The target was a Holliday junction resolvase from Planctomycetota.

Target sequence: MADRSIHYEAAFEDYLRARGWPYVAVDETRKAIFGAAKIKSFDFLVYSQSGPNLLTDVKGRKFPDAVPGRKRGASRAWENWVTREDVEGLAEWEKVFGADFRAALVFAYWLQGPPQRAPFEDVHCFRDRHYAFRAIPLAEYVALARPRSQRWQTLAAPADQFSRAARDIAELL

Starting minibinder sequence: MTQQELLKELLERIIKIAQKLENGEEELSLEEAKFIVKILETLADNDEEGDEEFEENVKQAIKFYLEYIKKLEE

Structure prediction before any mutation:
Amino acid sequence: MADRSIHYEAAFEDYLRARGWPYVAVDETRKAIFGAAKIKSFDFLVYSQSGPNLLTDVKGRKFPDAVPGRKRGASRAWENWVTREDVEGLAEWEKVFGADFRAALVFAYWLQGPPQRAPFEDVHCFRDRHYAFRAIPLAEYVALARPRSQRWQTLAAPADQFSRAARDIAELL
Amino acid sequence: MTQQELLKELLERIIKIAQKLENGEEELSLEEAKFIVKILETLADNDEEGDEEFEENVKQAIKFYLEYIKKLEE
Repeated sequence: MADRSIHYEAAFEDYLRARGWPYVAVDETRKAIFGAAKIKSFDFLVYSQSGPNLLTDVKGRKFPDAVPGRKRGASRAWENWVTREDVEGLAEWEKVFGADFRAALVFAYWLQGPPQRAPFEDVHCFRDRHYAFRAIPLAEYVALARPRSQRWQTLAAPADQFSRAARDIAELL
Repeated sequence: MTQQELLKELLERIIKIAQKLENGEEELSLEEAKFIVKILETLADNDEEGDEEFEENVKQAIKFYLEYIKKLEE
């Protein structure tokens, strides 16, 4: 099933299955009355036993290897930019679905180095790639985010603040 | 909670949204309404139990949203 351009979503779905968490995936490839939506939407709805169900949007990012002895240069660890449309669309769906649902961004970090050098304890292996999934409620992300690019209408949260706020998805279920 | 129970919870929410639209208590954009139809189709596809009442309710919900979309397109 996995496509080269959507391997992040496939990995997250495999993760949900491995953890045994009920979910609904909105499949863009299925036969449908309408084609692909023009608005930003959510990718997965994940059941929560302890709180609101999650409306999740998955953002795939490479997570660079932390090679010992290498200077901390232009590292792109914790890359977390999103578009304003991503935020606005997901927020609208949270409003539409009401208080029993909560929007969350899920960053699917594709580890570029060995998992033992990455700052993640919960690493998922899918088709010979290692991923760490970090979730943040949309409202928390918005509180941290700053304009990143006016031209591309993107936001990003400072890496240090984001890395502390983002958490394992289990903490939101 | 099972997958089937989640499907039913989602359908119930979507039907409540439809009731608010019908009463004028809520509005959706054209693209939002189309996405809800996609969600409803997804629910039907995921019904592995073949629950006839569930599937009929999904069909009726789809019919409602298609009519709503037609009114928005007028």

All structures and outcomes were computed predictions, and nothing was measured at the bench.

## Mutant 1: E32Q

Binder E32, in helix 2, lay against target I39, E92 and W93, its negative charge close to that of E92. After E32Q, the binder was predicted to hold the target more tightly than the starting design did. Q32 touched only target W93, so the gain probably came from relieving charge repulsion. This mutant became the current lead.

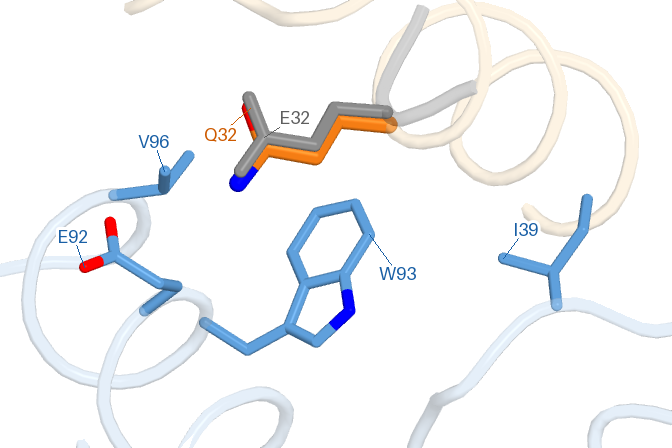
Binder mutation E32Q, with the old side chain in gray, the new one in orange, and target I39, E92, W93 and V96 in blue. Each close-up shows one of several predicted models, with close polar atoms joined by dashes; a bond that most other predictions lack is treated as absent in the text.

## Mutant 2: F35H

Binder F35, in helix 2, sat among target V26, I39, S41, F42 and W93. When F35H was modeled, the complex was greatly destabilized relative to the current lead. The binder could not be placed reliably, leaving no contacts to interpret. The smaller, more polar ring may have suited this largely hydrophobic pocket poorly.

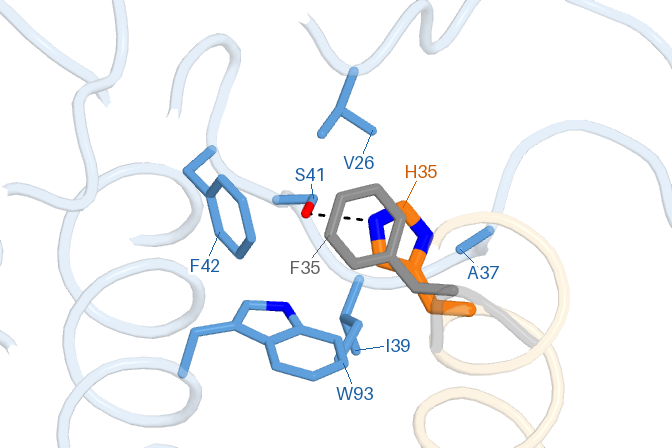
F35H with target V26, I39, S41, F42 and W93.

## Mutant 3: L66F

From helix 3, binder L66 reached target I33 and F34. With L66F, the modeled binder appeared to bind less tightly than the current lead. F66 kept target F34 but lost I33, perhaps because the rigid ring fitted less well than branched leucine.

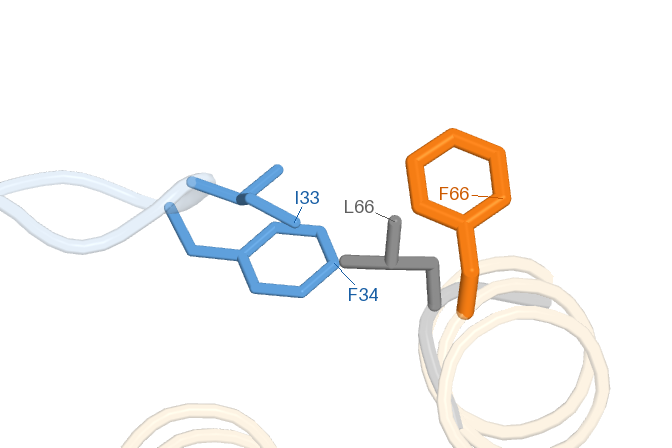
L66F beside target I33 and F34.

## Mutant 4: F35S

Serine replaced the binder ring that contacted target V26, I39, S41, F42 and W93. After F35S, the predicted hold on the target was far looser than the current lead's. S35 reached only target W93 and probably left most of the pocket empty.

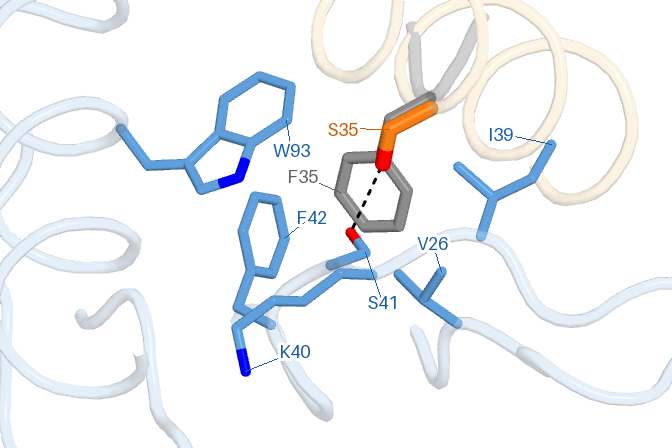
F35S among target V26, I39, S41, F42 and W93.

## Mutant 5: R13I

Binder R13, in helix 1, rested on target F97 and F101 and hydrogen-bonded to the F97 backbone. Modeling R13I gave a less stable complex than the current lead formed. I13 still met both rings, but its side chain could not donate a hydrogen bond, which likely explained the loss.

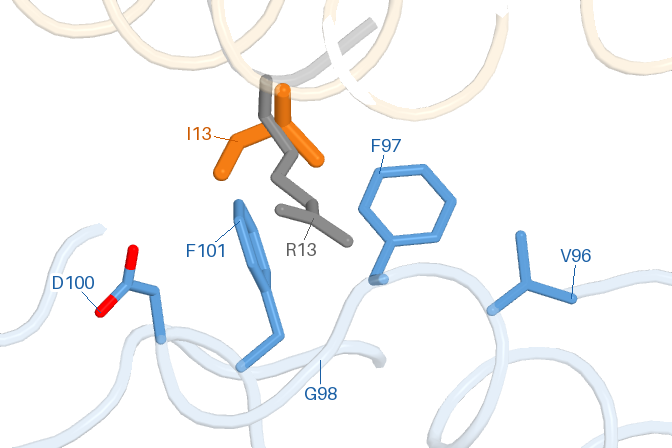
R13I near target F97, D100 and F101.

## Mutant 6: L43F

Binder L43, in helix 2, contacted target V24. With L43F, the binder was predicted to bind less tightly than the current lead. F43 only grazed V24, suggesting that the larger ring could not settle where leucine had. A new hydrogen bond from binder Q32 to target E92 apparently did not compensate.

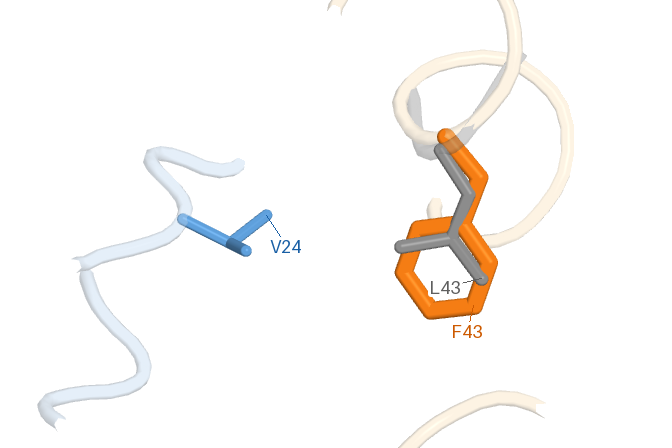
L43F next to target V24.

## Mutant 7: Q3K

Binder Q3, early in helix 1, hydrogen-bonded to the backbone of target Y23. After Q3K, the binder was expected to hold on far more loosely than the current lead. No dependable binding arrangement emerged, so contacts could not explain the result. Possibly lysine could not reproduce the bond made by glutamine's amide.

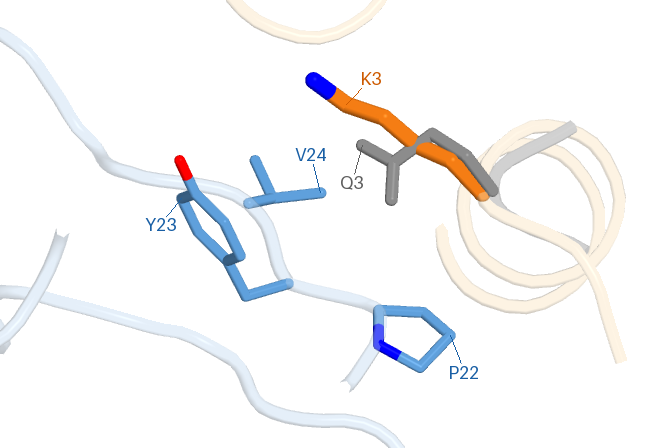
Q3K alongside target P22, Y23 and V24.

## Mutant 8: I39Y

Binder I39, in helix 2, nestled against target V26 and F42. When I39Y was modeled, the complex was strongly destabilized compared with the current lead. Y39 kept target F42 and exchanged V26 for F97. Elsewhere, binder E31 gained a hydrogen bond to the target K38 backbone, and the binder's own K38 formed a salt bridge with target E28. These additions did not explain the drop; tyrosine may have been too bulky or polar for the site.

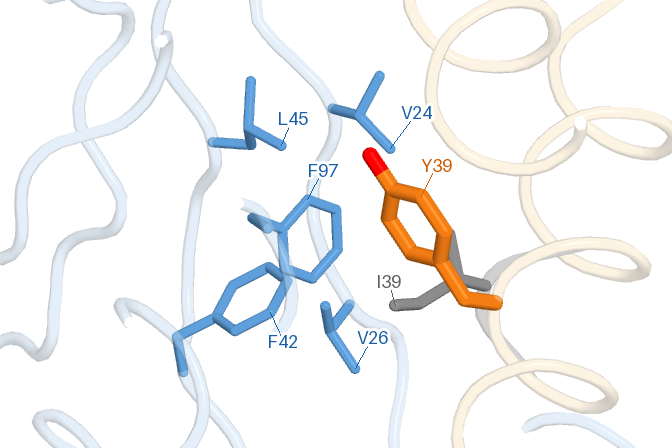
Binder I39Y with target V26, F42 and F97.

## Mutant 9: F35K

Lysine took the place of binder F35 amid target V26, I39, S41, F42 and W93. With F35K, computed binding was much weaker than for the current lead. K35 kept target I39 and W93, formed a salt bridge with E28 and hydrogen-bonded to S41, but lost V26 and F42. Polar bonds seemed a poor substitute for aromatic packing here.

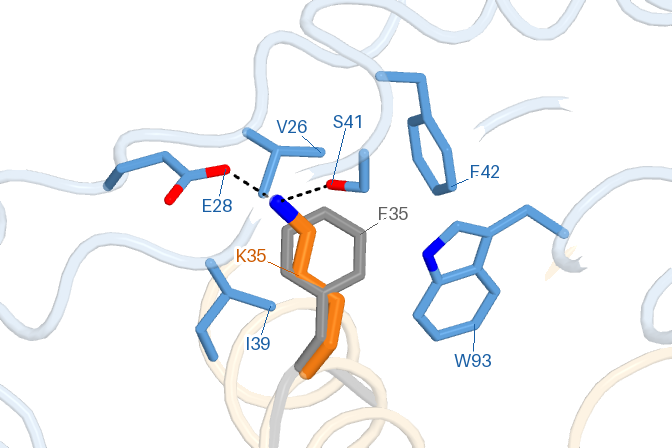
F35K with target V26, E28, I39, S41, F42 and W93.

## Mutant 10: K38I

Binder K38, in helix 2, hydrogen-bonded to the backbone of target G35. After K38I, the binder was predicted to grip the target more tightly than the current lead did. I38 lay against target R30, K31 and F34. Binder E41 also gained packing and a salt bridge with target R30, and binder T42 a hydrogen bond to the target D27 backbone. Nonpolar packing may have seated the helix better for these neighbors. The current lead now carried E32Q and K38I.

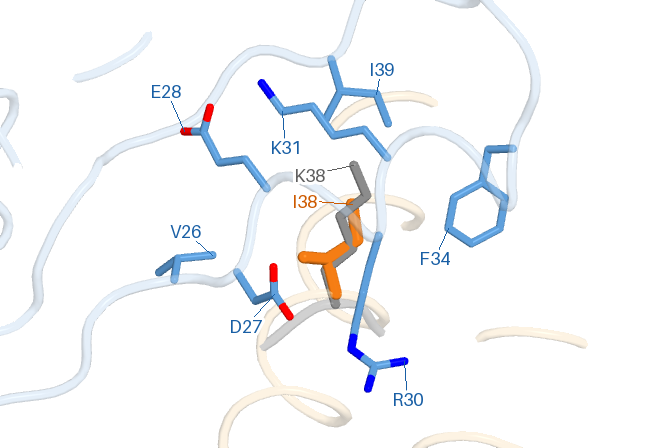
Binder K38I near target D27, R30, K31 and F34.

## Mutant 11: L6F

Binder L6, in helix 1, touched target P22, Y23, V24 and Y47. When L6F was modeled, the complex was greatly stabilized relative to the current lead. F6 gave up target V24, kept the others and added L45, V46 and N53, while binder Q32 picked up target K40. The broad ring probably covered this strand surface more fully. L6F joined E32Q and K38I in the current lead.

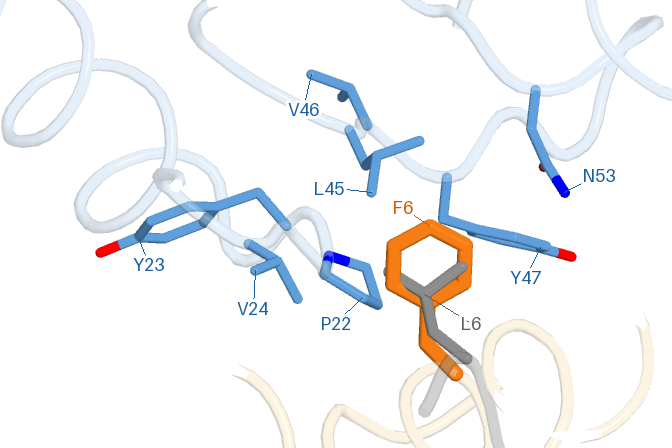
L6F against target P22, Y23, V24, L45, V46, Y47 and N53.

## Mutant 12: R13K

In the current lead, binder R13 lay on target F97 and F101 and formed a salt bridge with D100. With R13K, the modeled binder appeared to bind about as tightly. K13 preserved those contacts and hydrogen-bonded to the target F97 backbone, suggesting that either long, positive side chain could serve. R13 was retained.

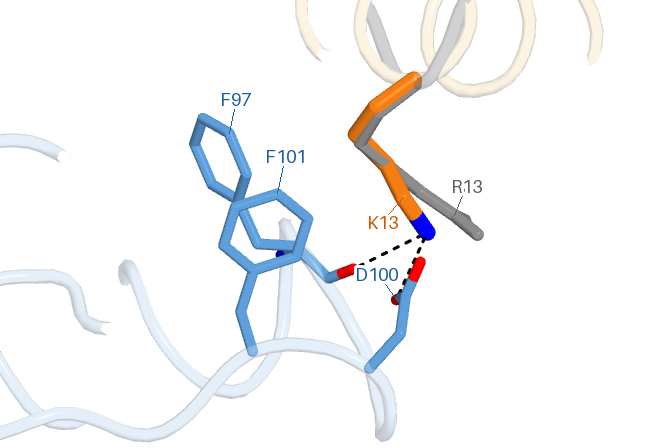
R13K beside target F97, D100 and F101.

## Mutant 13: L10E

Binder L10, in helix 1, contacted target V24, L45 and F101. After L10E, the predicted hold was looser than the current lead's. E10 kept target L45 and F101 but lost V24. Binder F6 gained target V24 while binder T42 lost it, and binder F6 and E9 both lost contact with target N53. A charge on this hydrophobic patch was probably costly and may have unsettled its neighbors.

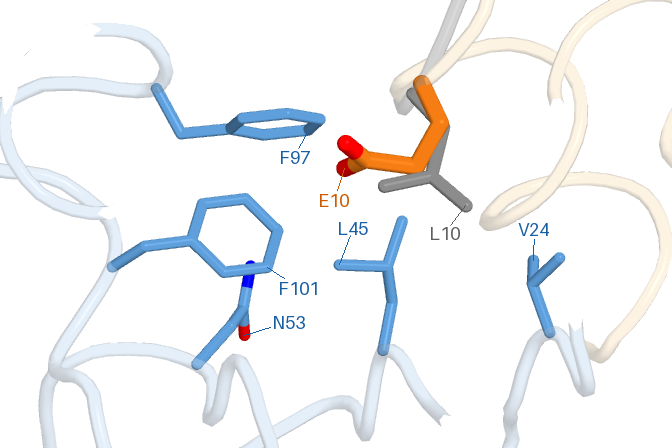
L10E with target V24, L45, N53 and F101.

## Mutant 14: L10V

This mutation shortened binder L10, which touched target V24, L45 and F101. When L10V was modeled, the complex was about as stable as with the current lead. V10 reached only target L45, but binder F6 picked up V24, perhaps offsetting the smaller side chain. L10 was retained.

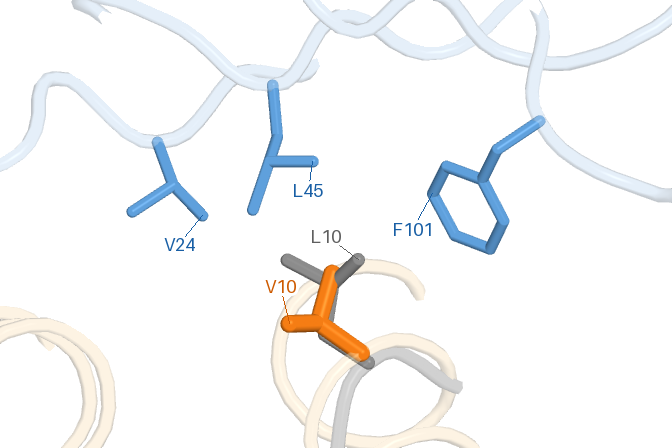
L10V with target V24, L45 and F101.

## Mutant 15: M1Y

Binder M1, in the N-terminal loop, leaned on target Y47. With M1Y, the binder was predicted to bind about as tightly as the current lead. Y1 also touched target Y47, while binder E31, Q32 and F35 lost contact with target K40 at no evident cost. The chain end probably had room for either side chain. M1 was retained.

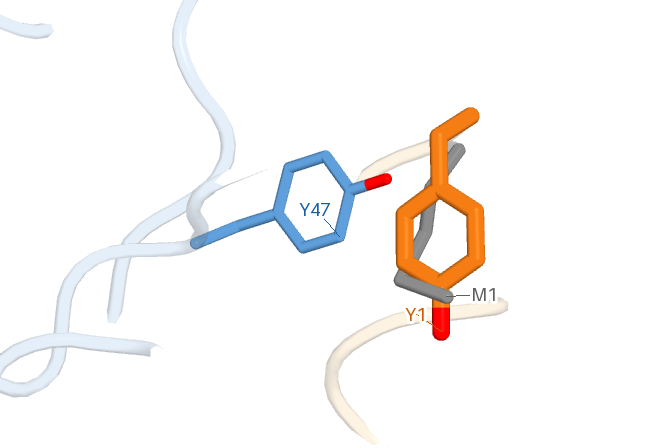
M1Y next to target Y47.

## The best design and what the target favored

Mutant 11, carrying E32Q, K38I and L6F, ranked highest. Its interface was modeled with confidence, and it was predicted to bind far better than the starting design.

Final binder sequence: MTQQEFLKELLERIIKIAQKLENGEEELSLEQAKFIVIILETLADNDEEGDEEFEENVKQAIKFYLEYIKKLEE

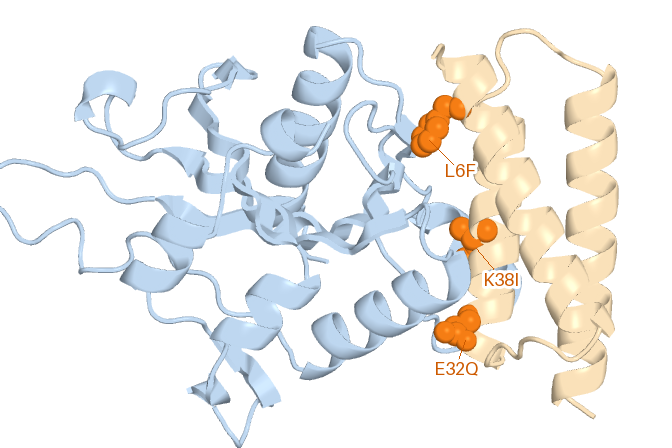
The whole final complex, with the target in pale blue, the binder in pale orange and the side chains that differ from the start as orange spheres.

The predictions favored hydrophobic side chains of the right shape along binder helices 1 and 2. Phenylalanine did best at position 6, across the target strands around Y23, L45 and Y47, and at position 35, in the pocket lined by target V26, F42 and W93. Isoleucine was preferred to lysine at binder position 38. Extra bulk was no general advantage, since binder I39, L43 and L66 each outranked an aromatic replacement. Position 10 accepted leucine or valine.

Among polar binder residues, the predictions favored glutamine at position 3 by the target Y23 backbone, arginine or lysine at 13 by target F97 and D100, and neutral glutamine at 32 by target E92. They argued against glutamate at binder positions 10 and 32, isoleucine at 13 and, most strongly, lysine at 3, tyrosine at 39 and small, polar or charged replacements for F35.